The target is an HNH endonuclease from Bacillaceae, possibly a single domain of it: MESGGVKGTGDSGIPPRYGERKITGEEYEALRKKTPTAKIRKQVNKGHNKKIETEDQALPGKTFIGSLEADHIVSMDRIASMDGFGNLTEKQQLEVLNNPENFTGLSKSANTSKQSKSYEEWTHYKKGTPDEIEVSLDFRSKKITREKQLERILQKQIDDFKKE

The starting design is a 78-residue minibinder: QDPDGMTDEEWEEDWREYQRRYDRNEAEFAANRAALVAQGLTPAEAAAVSLDELAVRFGFDPEATEEQTAERQRRQAQ

Folding the sequences together gives this model.
């Protein structure tokens, strides 16, 4: 999912996409295991029946069986690079990372395909293969709009913690 | 409790499965980037290769089982 590590591919994998992270890779990995909370994971599944075949809202023509996974709309990688995030206490960092407004439910397949990409970057499932699916334009455009709103909300949340 | 959903134990197992999958996928991408460095890229260049390009070059499949992933990695090591 999220990763950093300019020093090597084994240090959390994917490089920071949004500039320098304001925390160490060790701190990032520790936080990653504490978000999303169980409450958030249950929240994104409210009303969803994991036992029946369901149409994937993000991947037209694809279905799945199983729970929805809670995905950060503004990715954890992006949040870790936001101004002031690294100056927060761990408790404050987790409040930002677990802001319930910043989650959407994705199928396992969709979430694995998206990884740490933004919704502006995530255009296709299995891009470049015969099984390629374009991510639903309606779904994606709504998430792009929400992502921009949430960046402002999360930055304000960080800024408010710094004033404490 | 969630009337349409899972018990607390089922939610915990779902979380552990997600974590195992996340760790496996991160290790695969890390190995892919290490292979690029072995081929002559700097660590910074290998880190900059997009996830889409890694997926195409190394055959990442978001539907792959753990066994299918291991088999792909064995073929790539040859």

The site spans helices, loops and part of a strand. It is rich in basic target residues, including Arg32, Arg41, Lys42, Lys108, Lys117 and Lys126, with the acidic Glu29 and Glu69 among them. The binder's first helix makes most of the starting contacts, while its third helix and the following loop meet the target between Ser109 and Lys126. All structures and outcomes here are computed, with each variant judged by scoring a predicted interface rather than by experiment. Substitutions always refer to the binder, and each variant is made from, and compared with, the best design so far.

Arg21Met, in the first helix, is predicted to weaken binding. The arginine forms a salt bridge with target Glu69, hydrogen-bonds to target Thr112 and lies against target Lys108 despite their like charges. Methionine only grazes Thr112, the binder shifts, and its Glu17 loses a salt bridge to Lys108. A long side chain without the charged tip appears to be insufficient here.

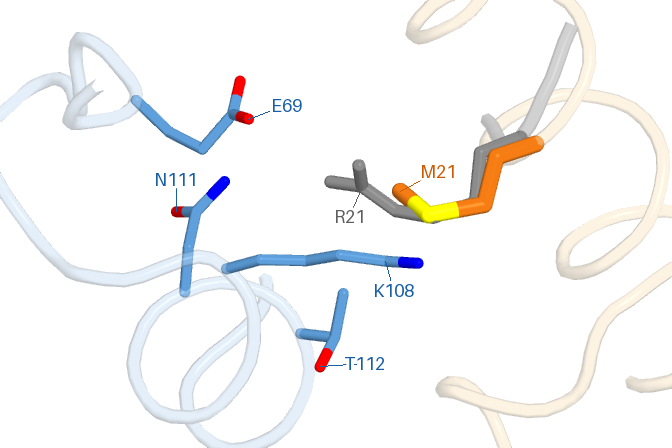
Arg21Met is shown near target Glu69, Lys108 and Thr112, with the old side chain in gray, the new one in orange and target residues in blue. Only one of the repeated predictions is pictured each time, with dashes for its possible hydrogen bonds; the text follows the consensus of the predictions, so the two can differ.

With Asp14Glu, also in the first helix, the modelled interaction gets stronger. Aspartate hardly reaches target Ser67, whereas glutamate hydrogen-bonds to it. The charge is the same, so the extra methylene probably helps by bringing the carboxylate within range. Glu14 is carried forward.

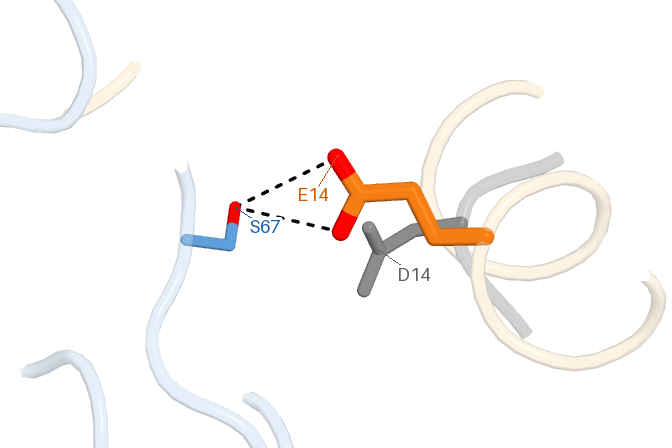
Asp14Glu is shown beside target Ser67.

Ala31Ser, farther along that helix, leaves predicted affinity about the same. Neither side chain makes a lasting contact with the target, so the added hydroxyl has no evident partner there. Ala31 stays.

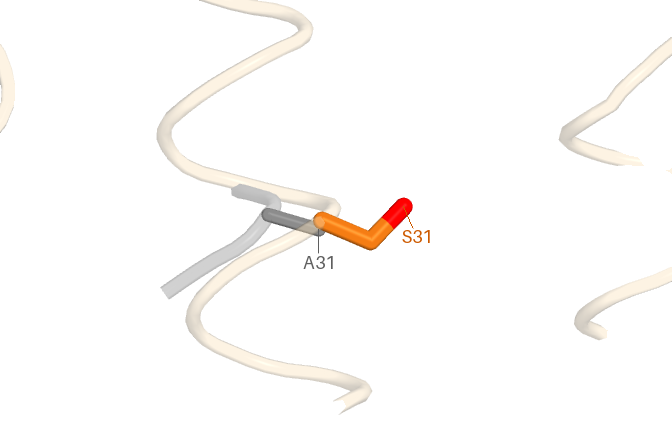
Ala31Ser is shown with no target residue close enough to draw.

Asp4Ser, in the binder's N-terminal loop, makes little difference to the score. Aspartate rests against target Lys50, while serine only brushes that lysine and target His48. This contact seems to contribute little, and the substitution is not kept.

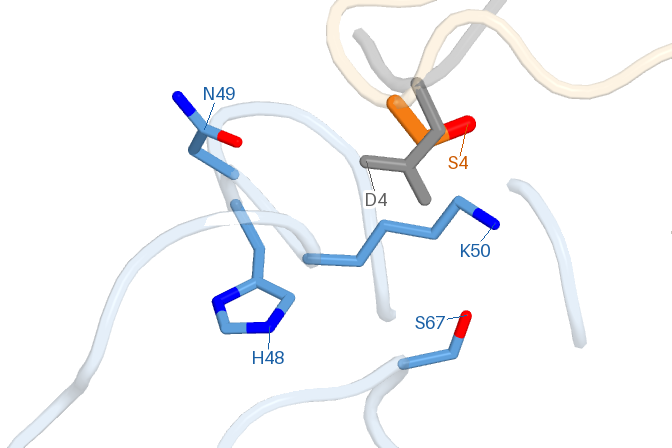
Asp4Ser is shown near target His48, Asn49 and Lys50.

Trp15Tyr, in the first helix, is predicted to strengthen binding. Tryptophan lies against target Lys33, Pro36 and Arg41. Tyrosine sits against target Thr35, Pro36 and Arg41 and adds hydrogen bonds to the target backbone at Arg32 and Thr35. Binder Gln19 also gains a bond to the Arg32 backbone, although binder Phe29 leaves target Gln115. The phenol likely suits this spot because it combines an aromatic face with a hydroxyl for exposed backbone groups. Tyr15 is kept.

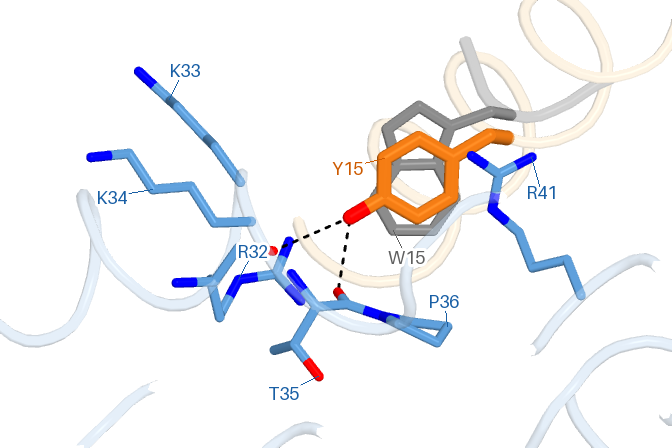
Trp15Tyr is shown with target Arg32, Lys33, Thr35, Pro36 and Arg41.

The variant Tyr22Leu scores about level with the best design so far. At this first-helix position, leucine preserves the contact with target Arg32 but gives up the packing and hydrogen bond with target Gln115, and the binder moves somewhat. Covering the Arg32 side chain may be the main job here, and either residue can do it. Tyr22 remains.

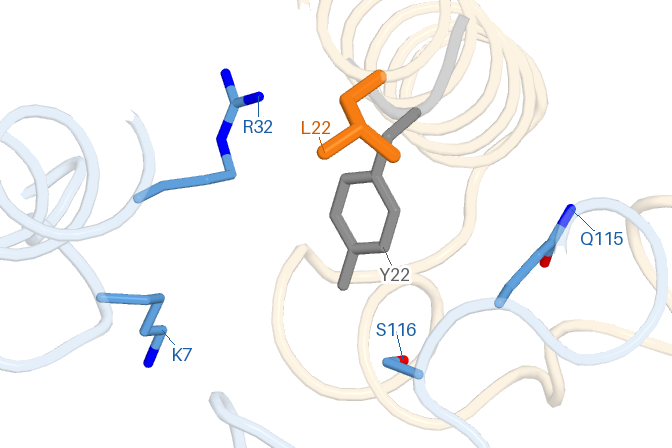
Tyr22Leu is shown near target Arg32, Gln115 and Ser116.

For Glu26Arg, a charge reversal in the first helix, predicted affinity increases. Glutamate hydrogen-bonds to target Gln115 and Ser116. Arginine instead forms a salt bridge with target Glu29 as the binder settles into a shifted position. The new ion pair plausibly outweighs both the lost bonds and the nearby positive charge of target Arg32. Arg26 is carried forward.

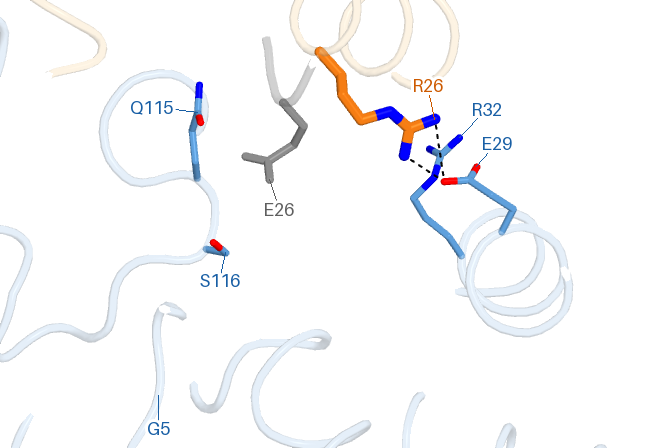
Glu26Arg is shown with target Glu29, Arg32, Gln115 and Ser116.

Arg21His, Ala47Leu and Glu63Arg together give a large predicted loss. The binder docks differently, and His21 has none of the arginine's contacts with target Glu69, Lys108 and Thr112. In the loop after the third helix, Glu63 hydrogen-bonds to target Lys108, Ser109 and Tyr125, whereas Arg63 bonds only to Thr112. Leu47, in the second helix, just grazes target Ser12. Disruption at positions 21 and 63 is a likely cause, but their shares cannot be separated.

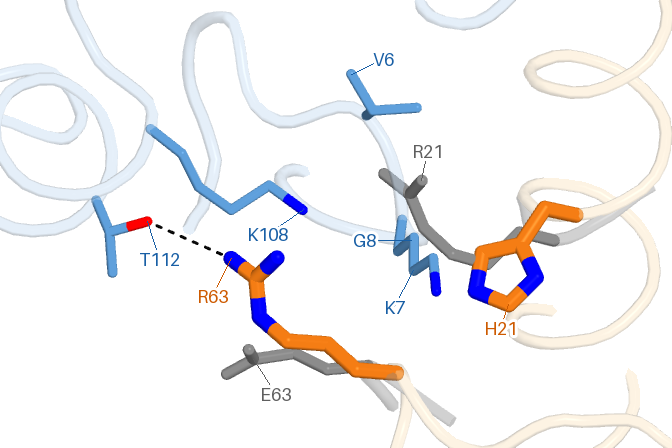
Glu63Arg and Arg21His are shown near target Val6, Lys108 and Thr112, with the old binder laid onto the new pose.

Trp11Leu, in the first helix, has no clear effect on predicted binding. Tryptophan lies against target Lys42 and Asn45, and leucine against target Arg41 and Lys42, with a backbone hydrogen bond to Arg41 in both cases. The binder shifts and its Glu14 gains a salt bridge to target Lys50. The large ring seems dispensable, but with no gain from replacing it, Trp11 stays.

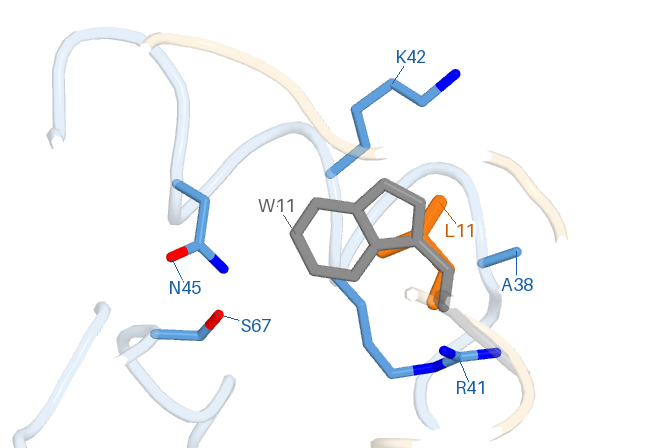
Trp11Leu is shown beside target Arg41, Lys42 and Asn45.

A variant combining Asp52Gln, Val56Ser and Glu63Tyr is inferior by the score. In the third helix, Gln52 still touches target Lys126 but lacks the aspartate's hydrogen bond to the backbone of target Lys127, and Ser56 loses a faint contact with target Thr129. Tyr63 lies against target Ser109 and Tyr125 without the glutamate's hydrogen bonds to them. Packing seems a poor exchange for these polar contacts, though no single substitution can be blamed.

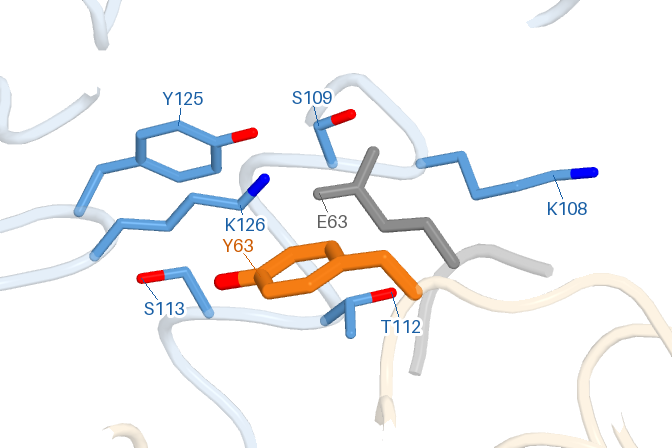
Glu63Tyr is shown with target Ser109, Thr112, Tyr125 and Lys126.

Glu14Lys is predicted to weaken binding greatly. Glutamate at this first-helix position hydrogen-bonds to target Ser67, but with lysine the binder cannot be placed reliably, so there are no new contacts to interpret. Losing that bond while bringing positive charge toward a basic surface is a plausible cause.

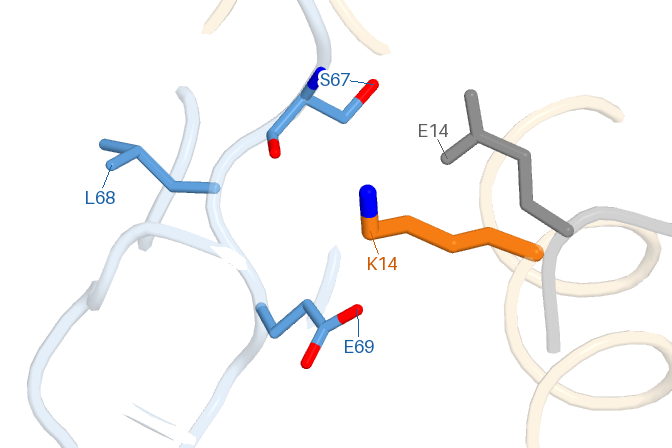
Glu14Lys is shown near target Ser67, Leu68 and Glu69, with the variant laid onto the earlier design's pose.

With Glu14Leu, at the same position, predicted affinity decreases sharply. Again no dependable arrangement of the complex emerges. Leucine is neutral, so repulsion alone cannot account for both results. Taken with the aspartate and lysine designs, this suggests a need for a carboxylate long enough to reach target Ser67. Glu14 is retained.

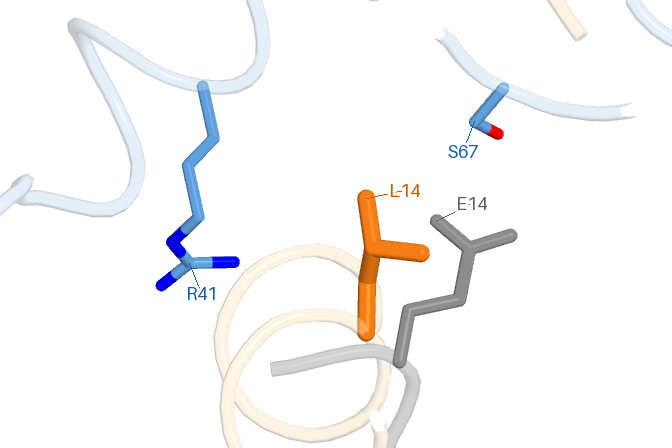
Glu14Leu is shown near target Arg41 and Ser67, with the variant overlaid on the earlier design's pose.

Trp11Tyr, Glu12Ser and Asp23Glu, all in the first helix, make the modelled interaction much weaker. In the best design so far, Trp11 rests on target Lys42 and Asn45, Glu12 pairs with target Arg41, and Asp23 pairs with target Arg32. The variant's placement is too uncertain for contacts to explain the result. Since position 11 tolerates leucine, suspicion falls more on removing one acid and lengthening the other, but neither is tested alone.

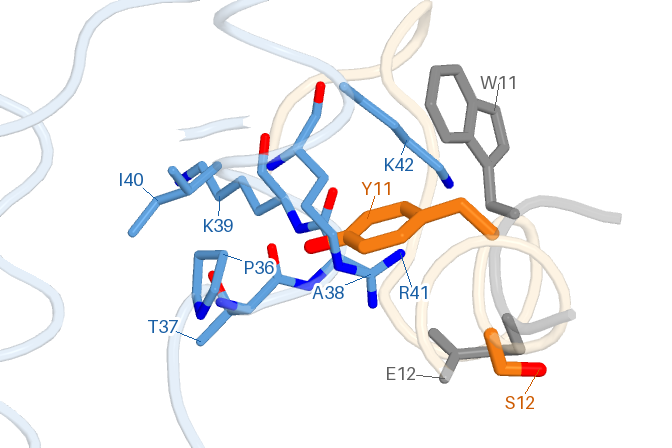
Trp11Tyr and Glu12Ser are shown near target Ala38, Arg41 and Lys42, with the variant laid onto the earlier design's pose.

Asp8Gln, near the start of the first helix, brings a large predicted loss. Aspartate forms a salt bridge with target Lys42, while the neutral glutamine finds no stable partner. The binder shifts, breaking its Glu12 salt bridge to target Arg41, its Gln19 hydrogen bond to target Arg32 and its Asp52 contact with target Lys126. The Asp8 ion pair may therefore help hold the whole helix in register.

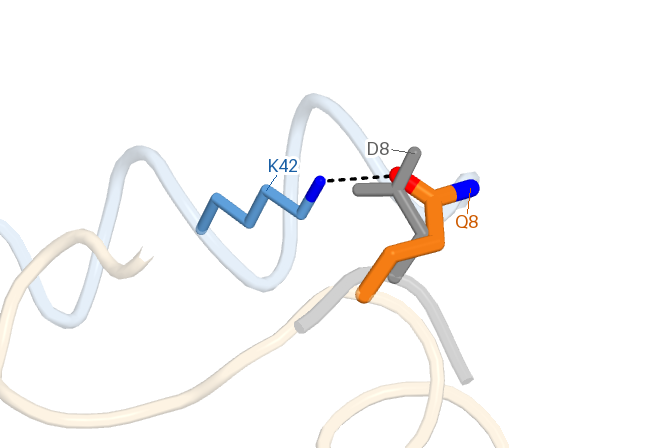
Asp8Gln is shown beside target Lys42.

For Asp52Ile, in the third helix, predicted affinity decreases. Aspartate touches target Lys126 and hydrogen-bonds to the backbone of target Lys127. The isoleucine side chain cannot make that bond and lies against target Thr129 as the binder shifts. Glutamine also lacks the bond in the earlier combination, which suggests that a short hydrogen-bond acceptor fits this target loop.

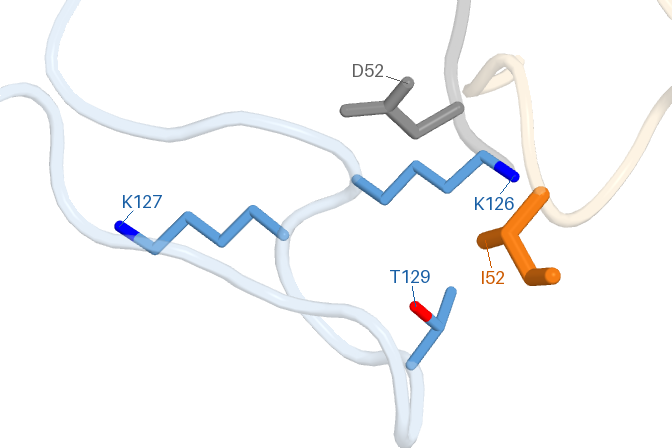
Asp52Ile is shown with target Lys126, Lys127 and Thr129.

Trp11Glu leaves the modelled interaction about as strong as before. The tryptophan's packing and the backbone hydrogen bond to target Arg41 give way to a salt bridge with target Lys42, with some movement of the binder. Along with the leucine result, this implies that position 11 can use either nonpolar contact or charge pairing. Trp11 is left in place.

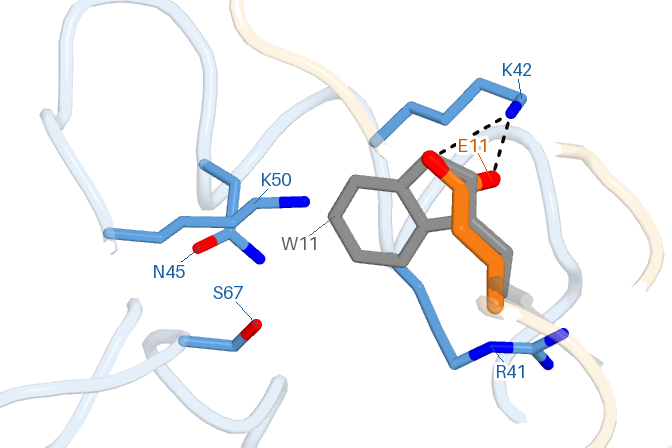
Trp11Glu is shown near target Arg41, Lys42 and Asn45.

Arg16Gln, Leu51Asp and Glu66Asp together yield a predicted gain. In the third helix, Leu51 rests against target Gln115, whereas Asp51 forms a salt bridge with target Lys117. Elsewhere, binder Glu17 pairs with target Lys108, though close to the like-charged target Glu69, and binder Gln19 regains its bond to the backbone of target Arg32. Binder Glu63 loses its backbone bond to Lys108. Positions 16 and 66, in the first and fourth helices, have no persistent target contact before or after. Asp51 thus offers the most direct explanation, but its effect is not isolated. All three are kept.

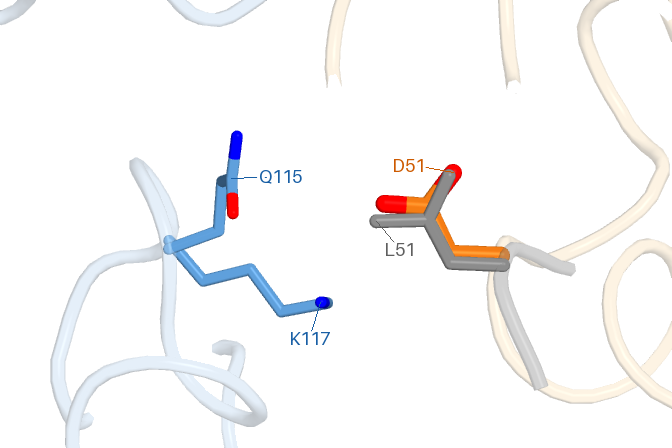
Leu51Asp is shown with target Gln115 and Lys117.

The first-helix combination Glu12Tyr, Asn25Phe and Arg26Asn is far inferior by the score. Tyr12 loses the salt bridge to target Arg41. Asn26 touches target Ile14 in place of the arginine's salt bridge to target Glu29 and hydrogen bond to the backbone of target Gly8. Phe25 lies against target Gln115, which asparagine only brushes. Binder Asp52 also takes over target Lys117 from Asp51 and leaves the backbone of target Lys127. The lost ion pairs probably matter, though the individual effects are unresolved.

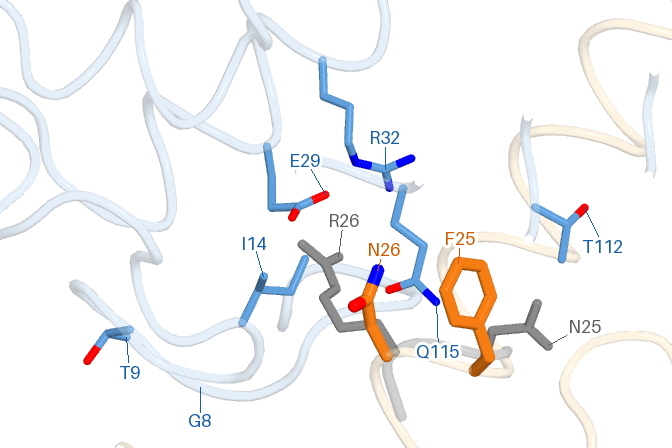
Arg26Asn and Asn25Phe are shown near target Gly8, Ile14, Glu29 and Gln115.

The best design overall carries Asp14Glu, Trp15Tyr, Arg16Gln, Glu26Arg, Leu51Asp and Glu66Asp. Its interface is modelled with confidence, and it is predicted to bind far more strongly than the starting design.

Its sequence is: QDPDGMTDEEWEEEYQEYQRRYDRNRAEFAANRAALVAQGLTPAEAAAVSDDELAVRFGFDPEATDEQTAERQRRQAQ

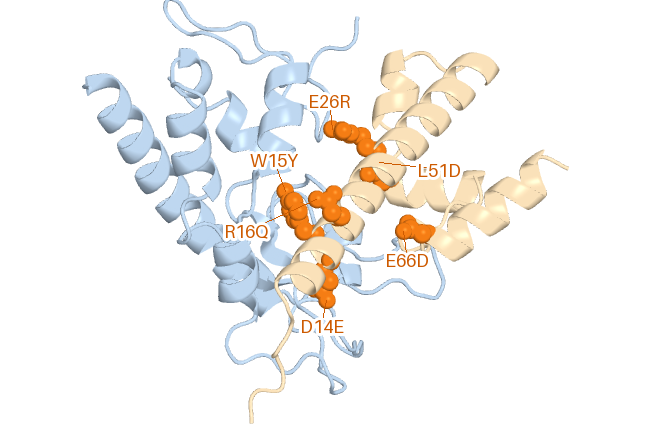
The final complex is shown with the target in pale blue, the binder in pale orange and the side chains that differ from the start as orange spheres.

For this target, the predictions favor a largely polar binder whose charges are matched locally. The first helix carries most of the interface. Single substitutions support an acid at position 8 for target Lys42, glutamate at 14 to reach target Ser67, and tyrosine at 15 to pack while bonding to the target backbone around Arg32 and Thr35. Although the site is mostly basic, arginines are favored at 21 and 26, opposite target Glu69 and Glu29. Acids at 12 and 23 pair with target Arg41 and Arg32, but are tested only in combinations.

Beyond that helix, the predictions favor aspartate at 52 for the backbone of target Lys127. Combined substitutions also point to aspartate at 51 for target Lys117 and glutamate at 63 for target Ser109 and Tyr125. Binder positions 4, 11, 22 and 31 tolerate the single replacements tried. The changes to avoid, by these predictions, are neutralizing Asp8 or Arg21, putting a basic or nonpolar residue at 14, and trading the hydrogen bonds at 52 and 63 for bulkier side chains that only pack.